Designing a nanobody against a winged helix-turn-helix protein

The target is a winged helix-turn-helix domain-containing protein from Natrialbaceae. Its binding site combines helices, strands and loops, with charged side chains beside nonpolar patches.

Target sequence, possibly one domain of the protein: MTIETRPDPPQSQTALFELLSDETRLAIVRELYRHERTNPAAPGISFSSLGKRLDVDDSGRFNYHLRRLRGSLVEKRGDRYVLTTLGIRLGAFVVDEPVSLSVFDGSSREH

Starting nanobody: QVQLVESGGGLVQAGGSLRLSCAASGFAFSLRTMRWYRQAPGKEREWVAAISGISGSAYYADSVKGRFTISRDNAKNTVYLQMNSLKPEDTAVYYCNVIAEDSGGNLREYWGQGTQVTVSA

This is the structural model for those sequences.
């Protein structure tokens, strides 16, 4: 047992899902994931570029959300933000997996 | 622990071909972008090619487009650099590169030991 004990699994799971329950935090993860997919020579996106891509109107609130994601889904490397491995997995779940509102659409019974 | 081990370098005449390999371990290889860099004597290390883990899309520096091909085998945790139509100016130590988490979960940049490629006129 380490001196730094992990949180209780139910609370830890709740905290993890809470991170993605906010529209801004979800948009950050999606944009970083799409950037990782296109694989430009320089991994990650700077604070200003990411804010511009997401059309942020309040940089202070944007920074707050970035800080909330750091240490779990996002990390800062130099002046760029990069997804952690967990962040990539969750980004793939949101972007690439068929988790869409159409799953709950009545028309999905068509075929 | 993240490890990258390059191999396949050697001496080749101009116009020849070589295939470099980089065996990787200690991180989620299939999810991470893998890169090749090179460093000629007395010069700065320069980027050569990259391949996305997610999309498999490949990217190249202008100096090697059409001559070099980067590829990956996720089952073997290995990235390759096929180098064709080699020129004396391709002479360099070639390095494999990745950004991945260390054991503490912090993103770090990792480099292999390098493999020497020498192209004679």
């Amino acid at each position: 047992m380490t001196i730094e004990t992990r949180p209780d699994p139910p609370q830890s799971q709740t905290a993890l899902f809470e991170l993605l329950s906010d529209e801004t935090r979800l948009a950050i993860v999606r944009e970083l994931y799409r950037h990782e997919r296109t694989n430009p020579a320089a991994p990650g996106i700077s604070f200003s570029s990411l804010g511009k891509r997401l059309d942020v109107d309040d940089s202070g609130r944007f920074n707050y959300h970035l800080r909330r994601l750091r240490g779990s889904l996002v990390e800062k490397r130099g002046d760029r933000y990069v997804l952690t491995t967990l962040g990539i997995r969750l980004g793939a779940f949101v972007v690439d997996e068929p988790v869409s509102l159409s799953v709950f659409d009545g028309s999905s019974r068509e075929h | 622990q993240v490890q990258l081990v390059e191999s396949g370098g050697g001496l080749v005449q101009a116009g020849g071909s070589l295939r470099l390999s980089c065996a990787a371990s200690g991180f989620a290889f299939s999810l991470r972008t893998m890169r090749w860099y090179r460093q000629a004597p007395g010069k700065e290390r320069e980027w050569v090619a990259a391949i996305s883990g997610i999309s498999g899309s490949a990217y190249y520096a202008d100096s090697v487009k059409g001559r070099f091909t980067i590829s990956r085998d996720n089952a073997k945790n290995t990235v390759y650099l096929q180098m064709n139509s080699l020129k004396p100016e391709d002479t360099a130590v070639y390095y494999c590169n990745v950004i991945a988490e260390d054991s503490g979960g912090n993103l770090r940049e990792y480099w292999g030991q390098g493999t020497q490629v020498t192209v004679s006129a």

Numbering runs sequentially along each chain rather than following an antibody scheme. All structures and effects on binding are computed, not measured.

At the start, the binder's CDR1 loop reaches target E36, P43 and the stretch from L83 to R89. CDR2 rests against target Y33, T38 and I88, while CDR3 covers E75, R77, V82, T84 and T85. Each design mutates the baseline, the best binder so far, and is compared with it.

What does I99D/E101D do in CDR3? Prediction: The pair is expected to enhance affinity and becomes the baseline. Binder I99 lay against target P43 and R77, whereas D99 gives up the proline and forms a salt bridge with the arginine. The shorter D101 keeps the glutamate's hydrogen bonds to target T85. Charge pairing is a plausible cause, but neither mutation is tested alone.

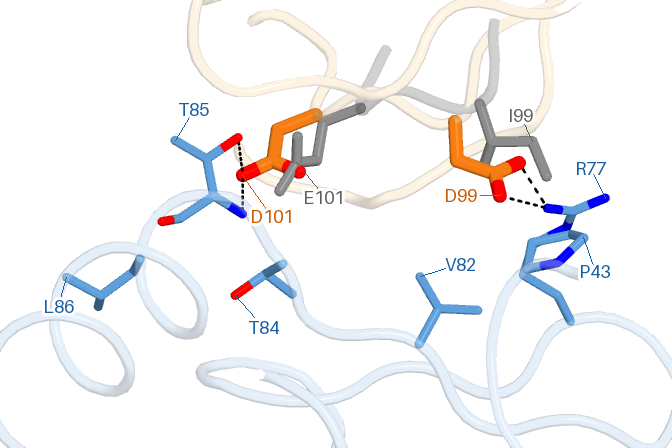
I99D/E101D near target P43, R77 and T85, with old side chains gray, new ones orange and target residues blue. Here and below, any dashes link polar atoms that lie close in one sampled model; the text goes by what most predictions agree on, which may be fewer bonds.

How does S52G in CDR2 fare? Prediction: Predicted binding is greatly reduced. The serine only grazes target E36, R37 and P40, and glycine makes no lasting contact. So small a loss hardly explains the result, though glycine may loosen the loop.

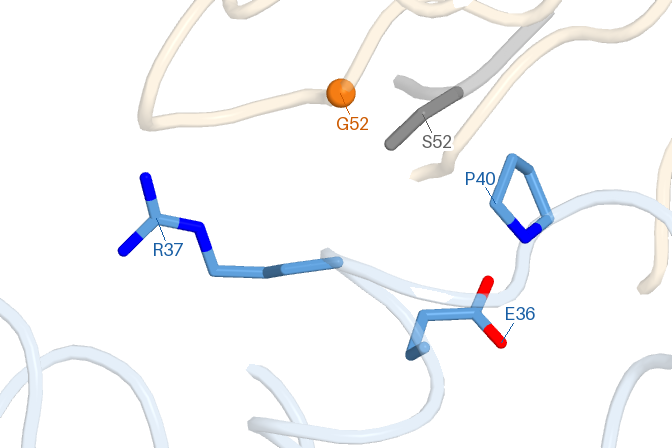
S52G beside target E36, R37 and P40.

What follows from R35Y in CDR1? Prediction: This design is far less likely to bind, by the model. Binder R35 hydrogen-bonds to the backbone of target P40 and leans on P43. With tyrosine, the nanobody cannot be placed reliably, perhaps because a rigid ring cannot reproduce arginine's flexible reach.

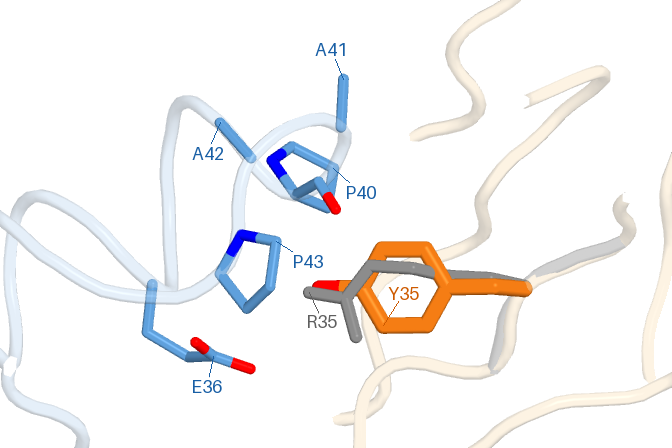
R35Y laid onto the earlier pose, near target P40, A41 and P43.

What about T33H in CDR1? Prediction: Predicted binding is essentially unchanged, and the baseline stays. Histidine keeps threonine's hydrogen bond to target E36 and its contact with P40, and also reaches P43. Contacts elsewhere are both gained and lost, which may even out.

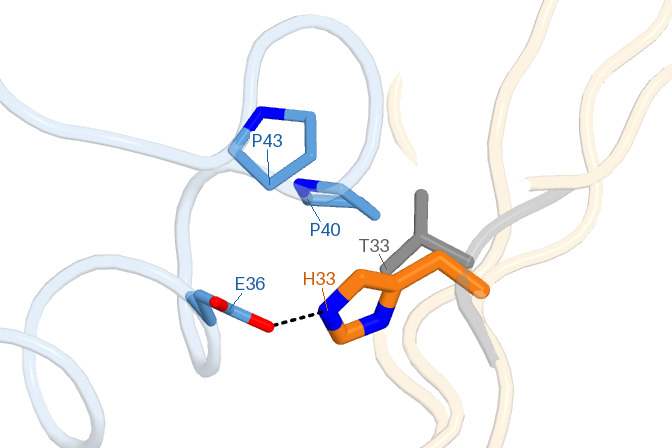
T33H with target E36, P40 and P43.

How does CDR2 respond to A50R/S57T? Prediction: The predicted effect is strongly negative. Binder A50 sits against target P40, while S57 has no stable partner. The mutant finds no dependable placement. Arginine may crowd the proline, but the two mutations cannot be judged separately.

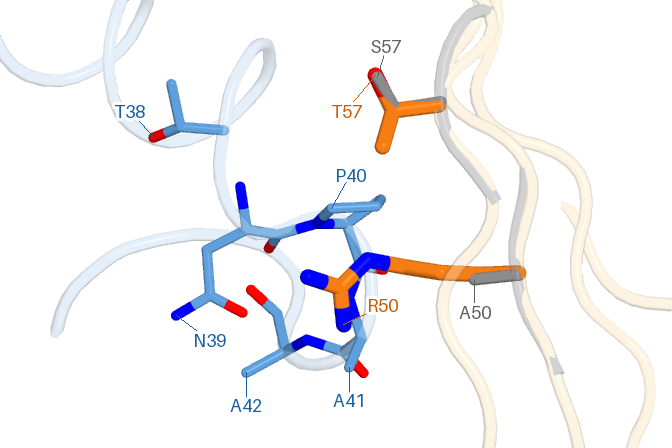
A50R/S57T laid onto the earlier pose, near target T38, P40 and A41.

What does S55T change in CDR2? Prediction: It is expected to reduce affinity. Serine hydrogen-bonds to the backbone of target R37, while threonine touches that residue without the bond. The added methyl group may turn the hydroxyl away.

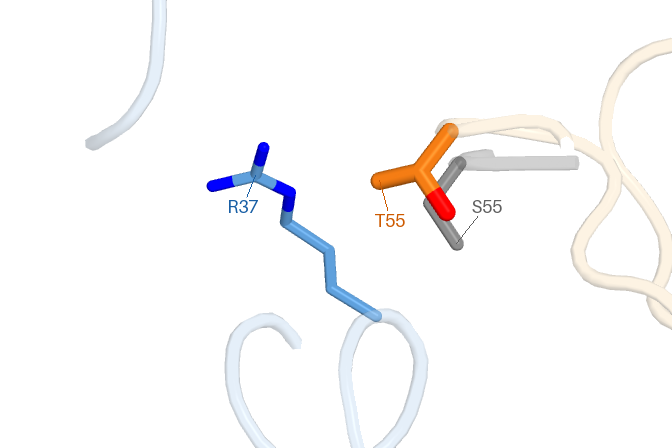
S55T next to target R37.

What happens with L107F in CDR3? Prediction: Predicted binding is improved, and F107 is carried forward. Phenylalanine retains leucine's contacts with target E75 and V82 and extends to T84, although binder E109 loses its packing against target R77. The broad ring probably covers this strand surface more fully.

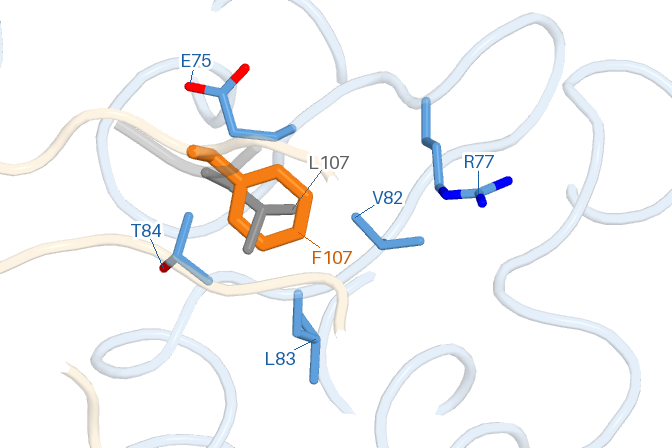
L107F against target E75, V82 and T84.

How does T33Y/I54V, spanning CDR1 and CDR2, compare? Prediction: The model finds this design less likely to bind. The new tyrosine reaches target P43 and bonds to the P40 backbone, but loses threonine's hydrogen bond to E36. Valine keeps target Y33 and R37 while letting go of E36 and I88. Either mutation could contribute.

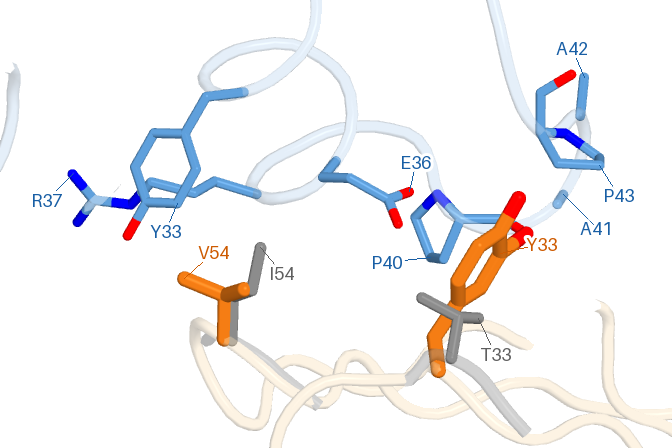
T33Y/I54V among target Y33, E36, R37 and P40.

What comes of R35L/D99Y, in CDR1 and CDR3? Prediction: Predicted binding is reduced. Leucine still meets target P43 but cannot make arginine's hydrogen bond to the P40 backbone. Tyrosine lies against target R77 without aspartate's salt bridge. Packing seems a poor substitute for these polar links, though their separate costs are unknown.

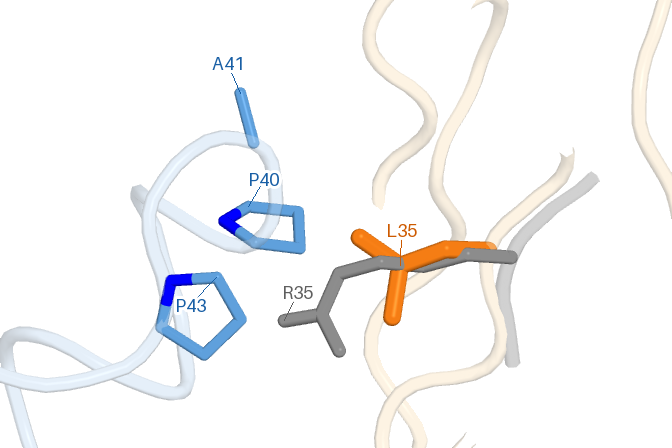
R35L near target P40, A41 and P43.

What does I54V do alone? Prediction: Expected affinity stays about level, and the baseline keeps I54. The shorter valine loses target I88 but holds Y33, E36 and R37. This suggests that the T33Y/I54V penalty comes from the tyrosine or from the combination.

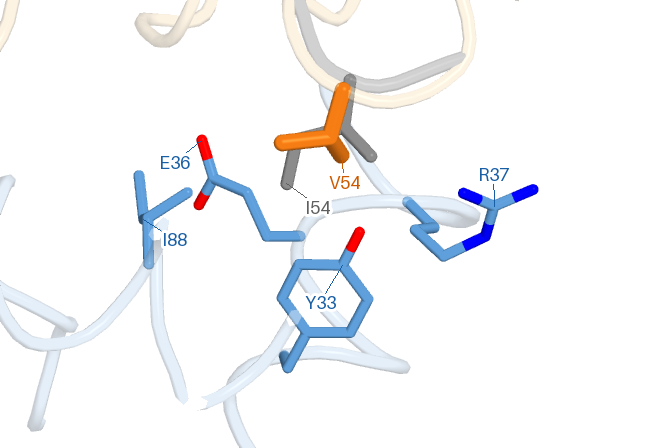
I54V with target Y33, E36, R37 and I88.

How does F107T affect CDR3? Prediction: It is expected to reduce affinity sharply. Phenylalanine covers target E75, V82 and T84, and with threonine the model settles on no reliable arrangement. A small polar side chain probably cannot span the surface that leucine and phenylalanine reach.

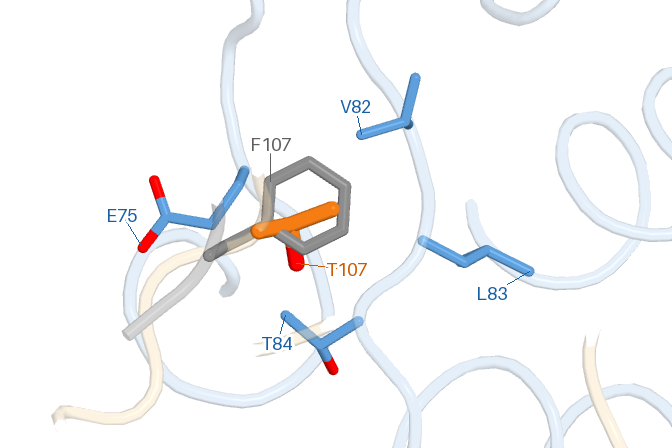
F107T near target E75, V82 and T84.

What is the effect of R35F in CDR1? Prediction: Binding becomes much less likely, by the model, and the complex is uncertain. Phenylalanine's side chain cannot donate arginine's hydrogen bond to the target P40 backbone, and its ring may fit poorly beside P43.

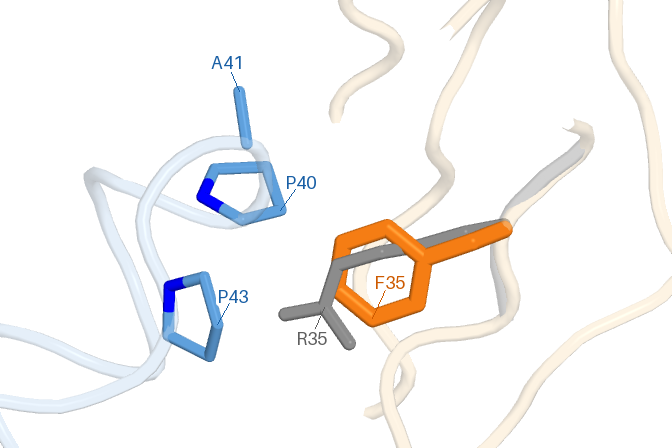
R35F laid onto the earlier pose, beside target P40, A41 and P43.

Where does T33S in CDR1 lead? Prediction: The predicted effect is positive, making this the new baseline. Like threonine, serine hydrogen-bonds to target E36 and touches P40. Binder R35 now also presses against target P40 and A41, and binder A50 gains target A41. Removing a methyl group may let these neighbors settle closer.

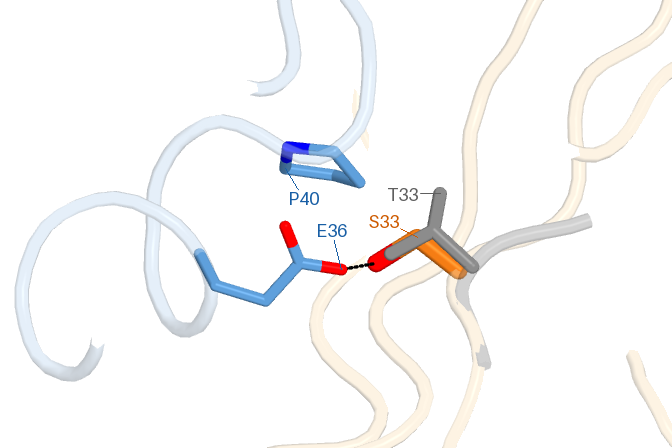
T33S beside target E36 and P40.

What does L31Y/S52E do across CDR1 and CDR2? Prediction: Predicted binding falls steeply. In the baseline, binder L31 rests on target I88 and R89, while binder S52 bonds to the target R37 backbone and touches P40. No trustworthy complex emerges for the mutant. Both replacements are larger, and glutamate might be repelled by target E36, but neither is isolated.

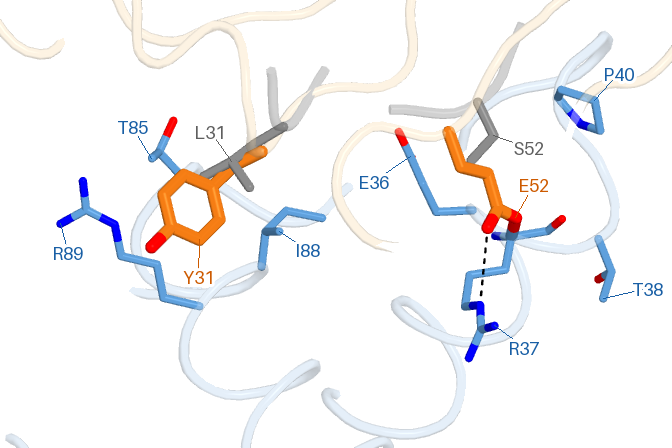
L31Y/S52E with target E36, R37, P40, I88 and R89.

How does R35Y behave on the present baseline? Prediction: The predicted effect is again strongly negative, with no reliable placement. Here binder R35 bonds to the target P40 backbone and lies along P40, A41 and P43. These contacts apparently outweigh its closeness to the like charge of target R77.

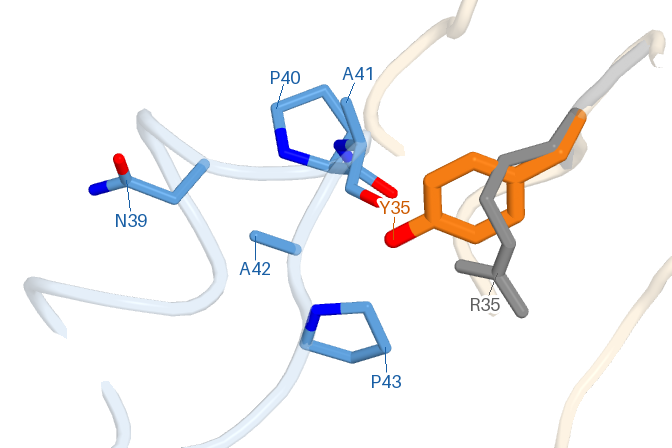
R35Y laid onto the earlier pose, alongside target P40, A41 and P43.

What about I51G in CDR2? Prediction: Little change in affinity is expected, and the mutation is not kept. Isoleucine and glycine both merely brush target P40, so this side chain seems to add little to the interface.

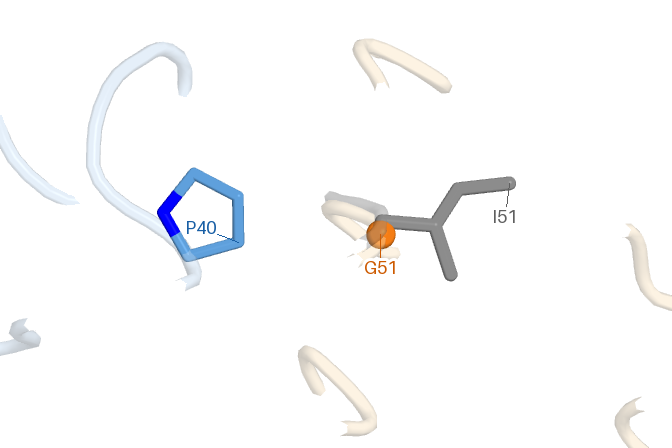
I51G near target P40.

How does S57H in CDR2 compare? Prediction: The design is about as likely to bind, by the model, so the baseline stands. Serine only skims target P40 and histidine finds no lasting partner, as suits a position at the interface's edge.

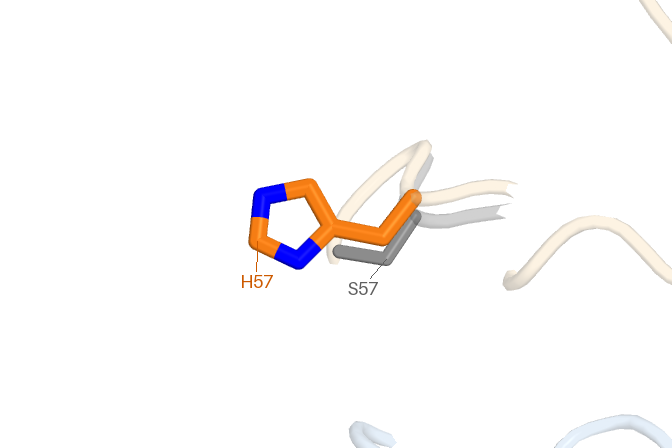
S57H, with no target residue close enough to be drawn.

What does F107Y do in CDR3? Prediction: The predicted effect is roughly neutral, and F107 stays. Tyrosine preserves the contacts with target E75 and V82 and adds R77. The shared ring probably does most of the work.

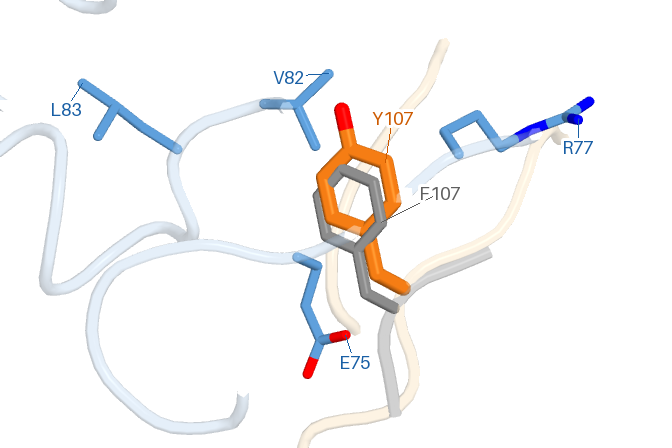
F107Y against target E75, R77 and V82.

The best design overall carries T33S/I99D/E101D/L107F. By the model, it is far more likely to bind than the starting nanobody, and its interface is predicted with confidence.

Final sequence: QVQLVESGGGLVQAGGSLRLSCAASGFAFSLRSMRWYRQAPGKEREWVAAISGISGSAYYADSVKGRFTISRDNAKNTVYLQMNSLKPEDTAVYYCNVDADDSGGNFREYWGQGTQVTVSA

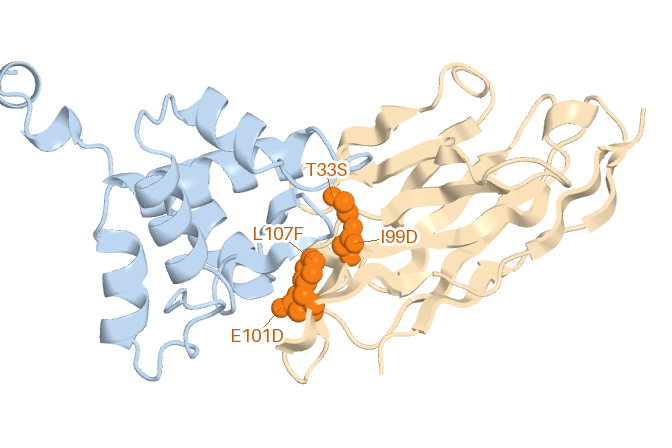
The whole final complex, with the target pale blue, the binder pale orange and side chains that differ from the start as orange spheres.

Along the target's strands, the predictions favor acidic residues and a broad ring in CDR3. Binder D99 and E109 form salt bridges with target R77, and binder D101 hydrogen-bonds to target T85, though the two aspartates are supported only as a pair. Phenylalanine or tyrosine at binder position 107 covers target E75 and V82. On the helices, nonpolar binder L31 and I54 meet target I88, with valine tolerated at 54.

Around target E36 to P43, the predictions favor hydrogen bonds and a close fit: in the binder, serine at 33, 52 and 55, and arginine at 35. Binder positions 51 and 57 tolerate the single mutations tried. The predictions argue most strongly against aromatic rings at 35, glycine at 52 and threonine at 107, and also against threonine at 55. Large charged residues at 50 and 52 look risky too, though that evidence comes only from paired mutations.